Client: The target is halocyanin from Roseobacteraceae: MRPMTGALLAAITLLGACGLTGPANTAAPRAADDAIVEMTNDLQFAPAVLTISAGSTVAFSNGSLLDHTVHGNPVAAAHPQDVALPEGAAPFQARVPAGQIYRHAFNTPGTYRYYCDPHHGLGMKGTIIVTAR

The starting nanobody, numbered sequentially, is: QVQLQESGGGLVQAGGSLRLSCAASGTIIRVNTMGWYRQAPGKERELVAGIDTSGRATYADSVKSRFTISRDNAKNTVYLQMNSLKPEDTAVYYCAAVPTLRGIRLYWGQGTQVTVSS

Structure prediction before any mutation:
């Protein structure tokens, strides 16, 4: 018997993040984390490609001593070719200081591409594939 | 709570060397990245070097090739070998550790003074 793929819950403050996960997330109480993306000391999102079902919450956990960002906002991107959102998906963007977590719910099916602002030139990019329920 | 115990700071002439050590102890011993920040008077604290459990290290550009970070995972201890020290390396050096993936509050040492005389 395999345990369900419910993400481990991390009770982590998003210090310095504007509105914690962005002001658009005023809905019902936060669900438990369904997946984790580690932001690493060697400048990676791990896993670099993550597949989840629609409605999943991803915890971007900074396990490094470096500040990282998660930039999935095409309008504000300095490198727009490395950002992609499905039609109708909410943009997401956060600073994640060393040791902190940023959580974002991915509700719209499709492929999301994002990057870390200060480490973009060093290849710090990620992809989340969201499948329909 | 994890405690970080630093040692190895002091006064040294420019061009000299120092070796800092930091041991993590406590009831919860699993830490991820360990490393060193420094803060000089009037400046913001900056990352000097960090090393993860796999031995992958990063360095500030200003210390590359002169400083070497290493780690003994069995002892939860990180070391910073500082060679070719310059007056601009003068700072309080703080050990820092990141808890395992699900614990994200950083652990901090008390700081150790490094003074490099010109």
């Amino acid at each position: 018997m395999r345990p369900m793929t419910g993400a481990l819950l991390a009770a982590i403050t998003l210090l310095g993040a504007c509105g914690l996960t962005g002001p658009a997330n005023t809905a019902a109480p936060r669900a438990a984390d369904d997946a984790i993306v580690e932001m690493t000391n060697d400048l990676q999102f791990a896993p670099a490609v993550l597949t989840i079902s629609a409605g999943s919450t991803v915890a971007f956990s900074n396990g490094s001593l470096l500040d990282h960002t998660v930039h999935g906002n095409p309008v504000a991107a300095a490198h727009p070719q490395d950002v992609a959102l499905p039609e109708g998906a909410a943009p997401f963007q956060a600073r994640v200081p060393a040791g902190q977590i940023y959580r974002h719910a991915f509700n719209t099916p499709g492929t999301y591409r994002y990057y870390c602002d200060p480490h973009h030139g060093l290849g710090m990019k990620g992809t989340i594939i969201v499948t329909a329920r | 709570q994890v405690q970080l115990q630093e040692s190895g700071g002091g006064l040294v002439q420019a061009g000299g060397s120092l070796r800092l050590s930091c041991a993590a102890s406590g009831t919860i011993i699993r830490v991820n990245t360990m490393g060193w920040y420094r803060q000089a008077p009037g400046k913001e604290r900056e990352l000097v070097a960090g090393i993860d459990t796999s031995g992958r290290a990063t360095y500030a550009d200003s210390v590359k090739s002169r400083f070497t970070i290493s780690r003994d995972n069995a002892k939860n201890t990180v070391y910073l070998q500082m060679n070719s020290l310059k007056p601009e390396d003068t700072a309080v050096y703080y050990c820092a550790a990141v808890p395992t993936l699900r614990g994200i509050r950083l652990y901090w040492g008390q700081g150790t003074q490094v003074t490099v005389s010109s």

Consultant: Every structure and outcome here comes from computation, not from measurement.

Client: The first step changes the binder's Gly50 to Ala, in CDR2. What happens?

Consultant: The modelled interaction gets far weaker. Gly50's backbone hydrogen-bonds to target Asn41, whereas the variant has no reliable pose. An added methyl may be hard to accommodate in this particular design, though the contacts don't establish that.

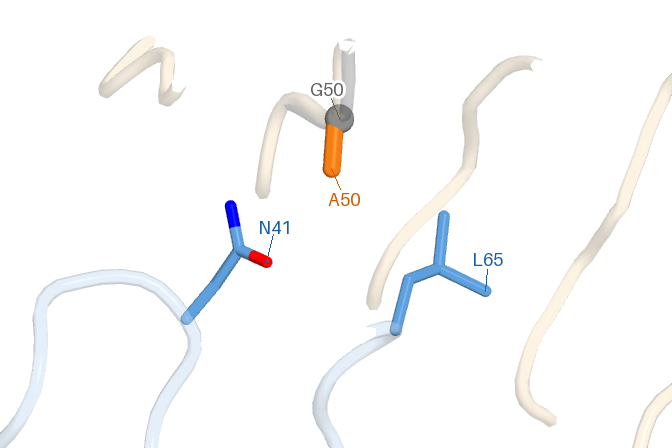
Gly50 to Ala overlaid on the earlier pose by target Asn41 and Leu65, with old side chains gray, new ones orange and target residues blue. Each close-up shows one of several predicted models, with close polar atoms joined by dashes; the text goes by what most predictions agree on, which may be fewer bonds.

Client: What about Ala96 to Gly with Leu106 to Thr, both in CDR3?

Consultant: The pair is predicted to bind worse. Ala96 grazes target Leu65, and Leu106 rests against target Ala98. Both mutations remove nonpolar surface, but with the resulting pose uncertain, neither can be singled out.

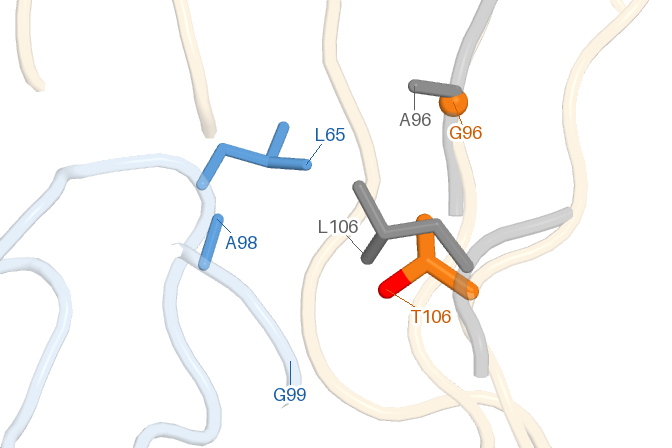
Ala96 to Gly and Leu106 to Thr overlaid near target Leu65 and Ala98.

Client: And Thr58 to Ser, in CDR2?

Consultant: That is predicted to destabilize the complex greatly. Thr58 hydrogen-bonds to target Asn41. Serine keeps the hydroxyl yet yields no dependable pose, suggesting that threonine's methyl helps with packing or orientation.

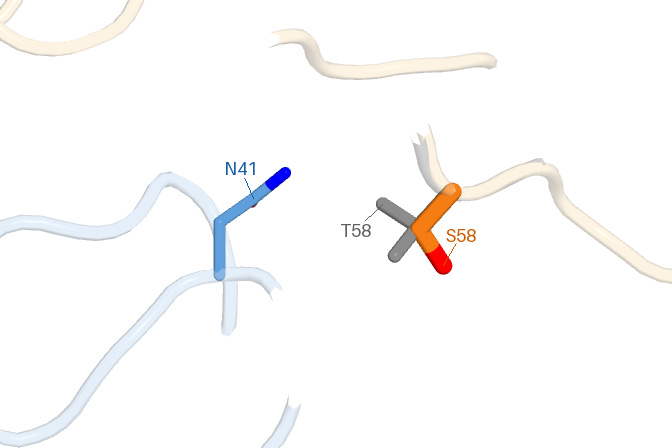
Thr58 to Ser overlaid beside target Asn41.

Client: How does Leu106 to Asn fare?

Consultant: Predicted binding is much worse, and the binder finds no clear placement. Asparagine is near leucine in size but polar, so the contact with target Ala98 probably calls for a hydrophobic partner.

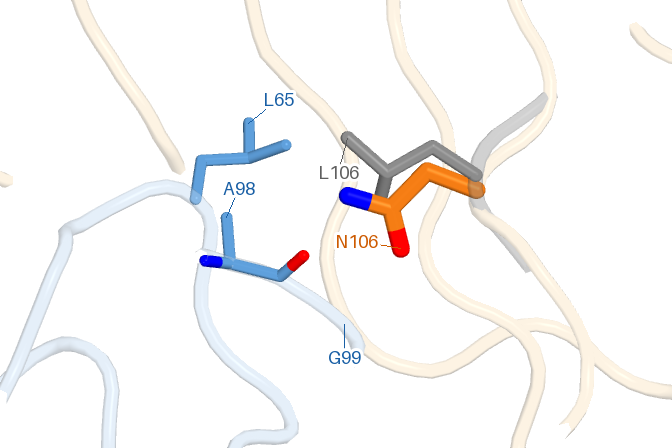
Leu106 to Asn overlaid near target Ala98 and Gly99.

Client: Next is Asn32 to Ile in CDR1, with Pro99 to Ile in CDR3.

Consultant: The modelled interaction gets stronger, making this the incumbent. Asn32's hydrogen bond to the backbone of target Gly63 gives way to Ile32 packing on that glycine. Binder position 99 has no steady contact before or after, but neighboring Val98 leaves target Leu65 and gains target Gly99. A close approach of like charges, binder Asp52 and target Asp42, also disappears. Either mutation could be responsible.

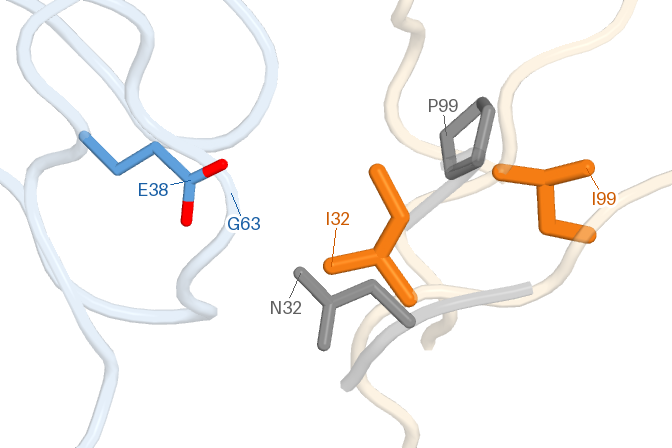
Asn32 to Ile and Pro99 to Ile, with target Glu38 and Gly63.

Client: What does Gly50 to Ala do on this new background?

Consultant: Here it is predicted to stabilize the complex, and it joins the incumbent. Ala50 packs against target Asn41 and Leu65 in place of glycine's backbone hydrogen bond. Binder Thr58 gains packing on Asn41 and binder Ala96 on Leu65, while binder Tyr37 stops packing on Leu65. The preceding pair of mutations apparently lets the methyl fit, so a mutation's effect can reverse with its background.

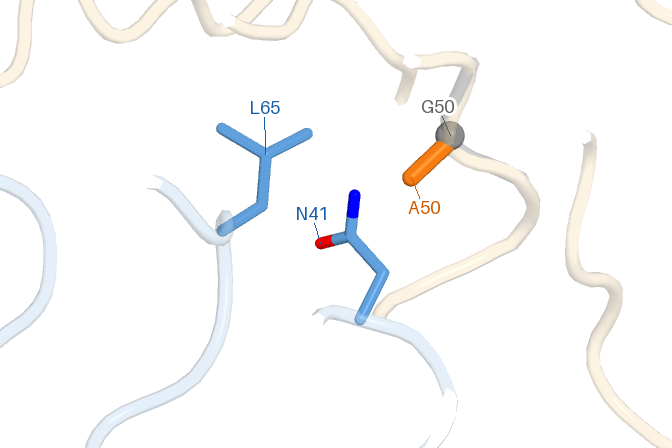
Gly50 to Ala by target Asn41 and Leu65, with the old binder overlaid on the new pose.

Client: Then Val98 to Gln, in CDR3?

Consultant: The modelled interaction weakens sharply. Val98 lies against target Gly63 and Gly99, and glutamine leaves the pose unresolved. Glycines let a partner come close to the backbone, which plausibly suits compact valine better than a long polar side chain.

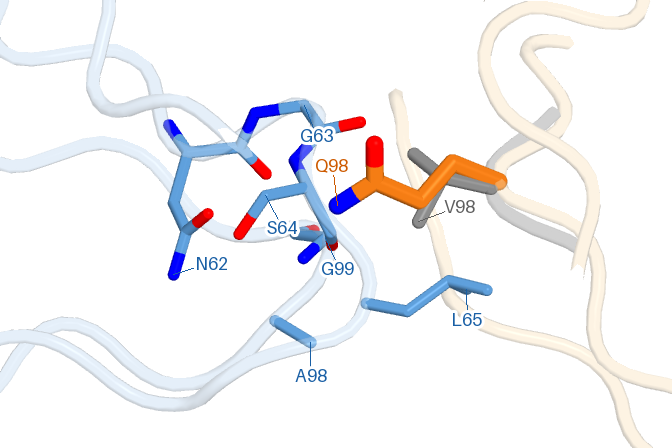
Val98 to Gln overlaid near target Gly63 and Gly99.

Client: What comes of Thr33 to Tyr, in CDR1?

Consultant: It is predicted to bind far worse. Thr33 hydrogen-bonds to the backbone of target Gly63 and packs on target Leu65. No trustworthy pose emerges with tyrosine, whose ring is probably too large for that spot.

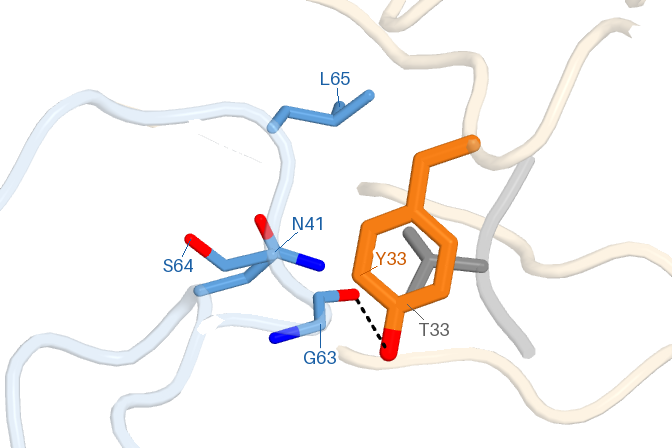
Thr33 to Tyr, with target Gly63 and Leu65.

Client: And Gly103 to His, in CDR3?

Consultant: Predicted binding is about the same, so the incumbent stays. Gly103 skims target Thr26, Ala27 and Ala28, while histidine packs on Thr26 and Ala27. There seems to be room here, but filling it brings no clear benefit.

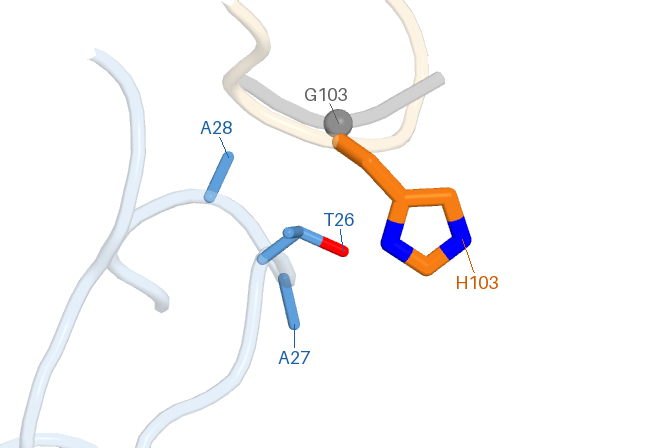
Gly103 to His beside target Thr26, Ala27 and Ala28.

Client: How about Met34 to Tyr, in CDR1?

Consultant: A large destabilization is predicted, with no settled pose. Met34 only brushes target Leu65, so contacts explain little. This position usually points into a nanobody's core, where tyrosine might disturb the loop's support.

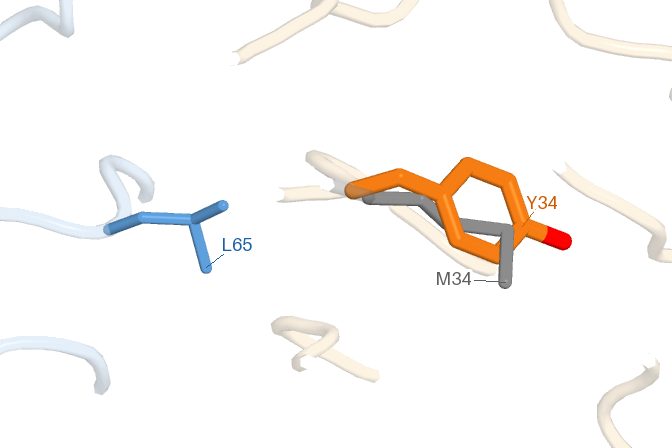
Met34 to Tyr overlaid near target Leu65.

Client: The next step pairs Arg56 to Pro, in CDR2, with Leu106 to Tyr.

Consultant: Together they make the modelled interaction much weaker, and the pose becomes uncertain. Proline cannot keep Arg56's salt bridge to target Asp42 and constrains the backbone, while tyrosine puts a bulky ring where leucine meets target Ala98. Either could account for the loss.

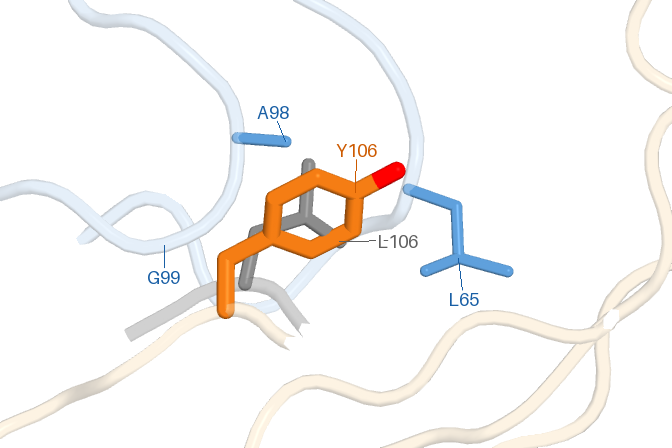
Leu106 to Tyr overlaid near target Ala98 and Gly99.

Client: What about Ala96 to Phe?

Consultant: The variant is expected to bind far worse. Ala96 already packs against target Leu65, and phenylalanine gives no convincing arrangement. A space that a methyl fills is likely too tight for a ring.

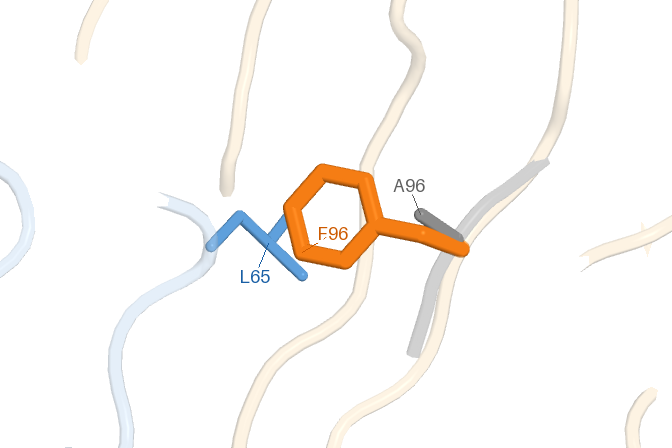
Ala96 to Phe overlaid beside target Leu65.

Client: And Thr33 to Asn with Ile104 to Leu, in CDR3?

Consultant: The modelled interaction is essentially unchanged, and neither is kept. Asn33 preserves threonine's contacts with target Gly63 and Leu65 and adds a hydrogen bond to target Asn41. Leu104 still packs on target Gly99 and Ile101, but loses isoleucine's packing and backbone hydrogen bond with target Thr26. Binder Ile32, Thr58 and Ala96 also shed some packing, so gains and losses may cancel.

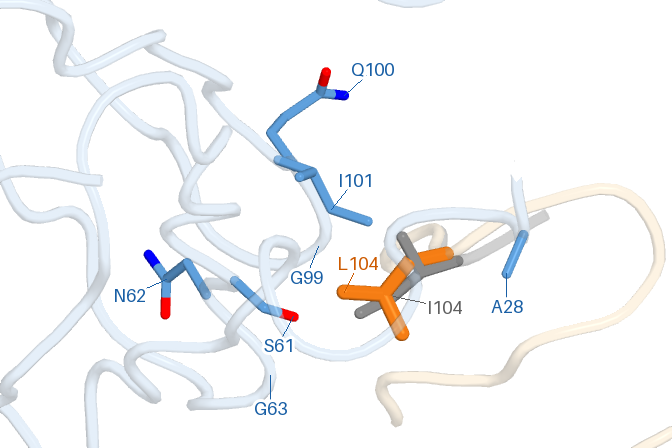
Ile104 to Leu, with target Gly99 and Ile101.

Client: How do Thr58 to Tyr and Ala96 to Leu do together?

Consultant: They are predicted to destabilize the complex. Tyr58 keeps threonine's packing on target Asn41 but swaps target Asp42 for Leu66, and Leu96 still meets target Leu65. The pose shifts: binder Thr33 gains a hydrogen bond to Asn41 and binder Arg56 a salt bridge to target Glu38, while binder Leu106 leaves target Ala98. The added bulk may push the binder out of its better fit.

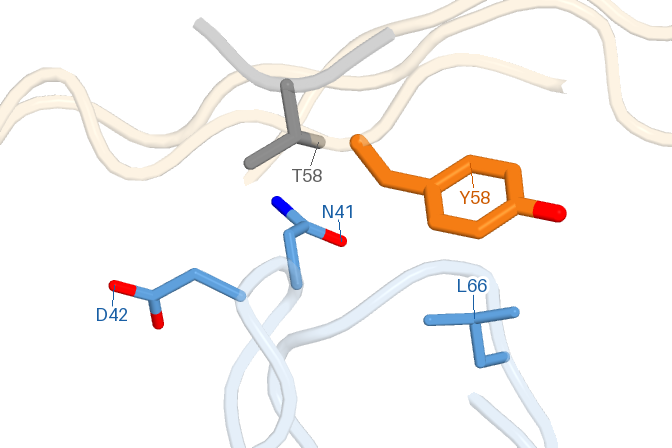
Thr58 to Tyr, with target Asn41, Asp42 and Leu66.

Client: What follows from Ile32 to Pro with Arg56 to Tyr?

Consultant: Predicted binding gets worse. Pro32 hardly reaches target Gly63, where isoleucine packs. Tyr56 trades the salt bridge to target Asp42 for packing on it and on target Asn41, plus a backbone hydrogen bond to Asn41. Binder Thr33 and Asp52 gain packing on Asn41, but binder Ala50 and Thr58 lose theirs. The exchange looks unfavorable, though neither mutation is isolated.

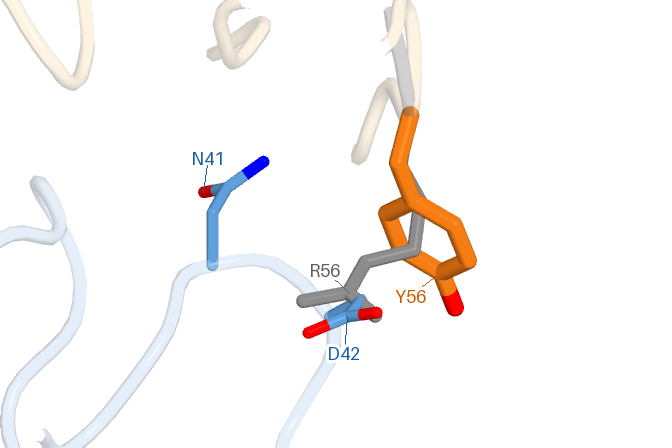
Arg56 to Tyr by target Asn41 and Asp42, with the old binder overlaid on the new pose.

Client: And Ile104 to Gln?

Consultant: This is predicted to bind better and becomes the incumbent. Gln104 retains the backbone hydrogen bond with target Thr26 and the packing on target Gly99. It gives up packing on Thr26 and target Ile101, but hydrogen-bonds to target Ser61 and the backbone of target Asn62. Binder Arg105 also settles against Thr26. The amide seems to satisfy polar groups that isoleucine and leucine cannot.

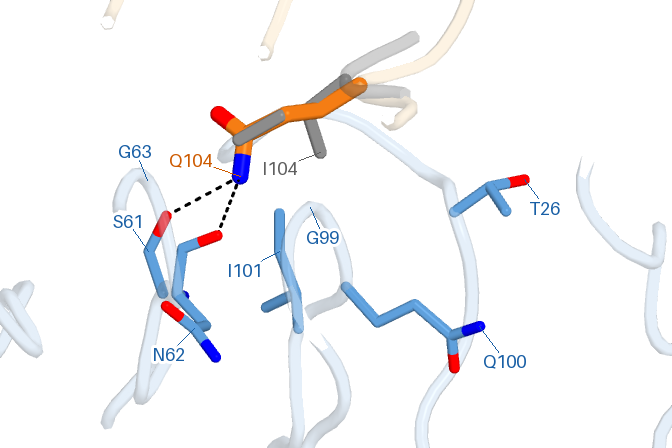
Ile104 to Gln, with target Thr26, Ser61, Asn62 and Gly99.

Client: What does Arg105 to His do, in CDR3?

Consultant: Predicted stability stays about level, so the incumbent stands. Arginine packs on target Thr26, whereas histidine only grazes target Gly99 and Gln100. The pose shifts and binder Gln104 loses its backbone bond to Thr26, suggesting that the Thr26 contacts are dispensable.

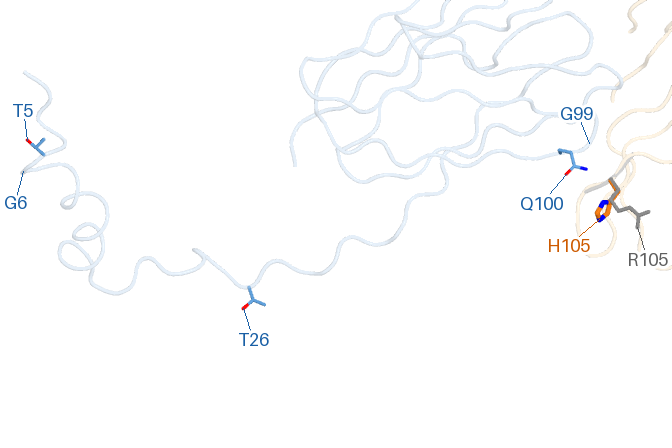
Arg105 to His, with target Thr26, Gly99 and Gln100.

Client: And Val98 to Gln with Arg105 to Val?

Consultant: The modelled interaction gets far weaker. In a different pose, Gln98 hydrogen-bonds to target Asn41 and the backbone of target Gly63, still packing on Gly63 but no longer on target Gly99. Val105 meets target Ala28 instead of Thr26. Gln98's earlier result on its own makes it the likelier cause, despite the new hydrogen bonds.

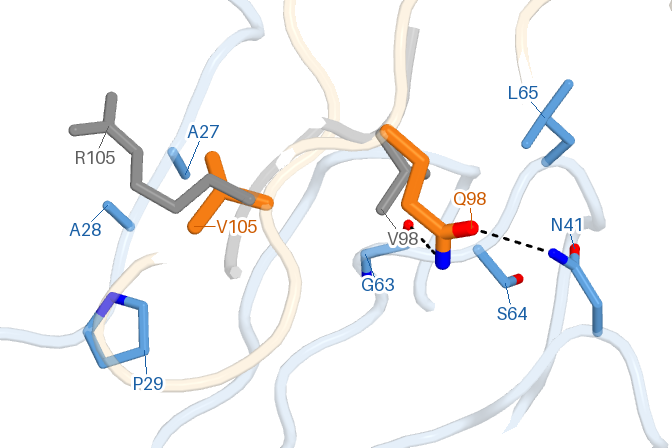
Val98 to Gln and Arg105 to Val near target Ala28, Asn41 and Gly63, with the old binder overlaid on the new pose.

Client: Which design comes out best overall?

Consultant: The one carrying Asn32 to Ile, Gly50 to Ala, Pro99 to Ile and Ile104 to Gln. It is predicted to bind far better than the start, with a confidently modelled interface: QVQLQESGGGLVQAGGSLRLSCAASGTIIRVITMGWYRQAPGKERELVAAIDTSGRATYADSVKSRFTISRDNAKNTVYLQMNSLKPEDTAVYYCAAVITLRGQRLYWGQGTQVTVSS

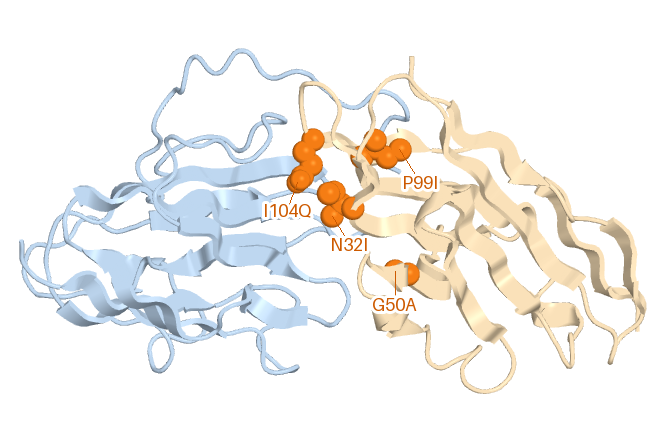
The final complex, target pale blue and binder pale orange, with side chains that differ from the start as orange spheres.

Client: So what does this target want from a binder?

Consultant: The predictions favor a close fit around the target's loop from Gly63 to Leu66. Target Leu65 is central: binder Thr33, Leu47, Ala50 and Ala96 pack on it, and binder Tyr37 hydrogen-bonds to its backbone. Binder Ile32 and Val98 give target Gly63 nonpolar cover, and binder Leu106 does the same for target Ala98. Ala50 helps only once Ile32 and Ile99 are present.

Polar groups are favored where they fit a partner: a small hydrogen-bonding side chain at binder position 33 for the Gly63 backbone, threonine at 58 beside target Asn41 and Asp42, and glutamine at 104 for target Ser61 and Asn62. Binder positions 103 and 105 appear more tolerant.

The predictions argue against aromatic rings at binder positions 33, 34 and 96, serine at 58, glutamine at 98 and asparagine at 106. They also disfavor replacing Arg56, though that evidence comes only from paired mutations.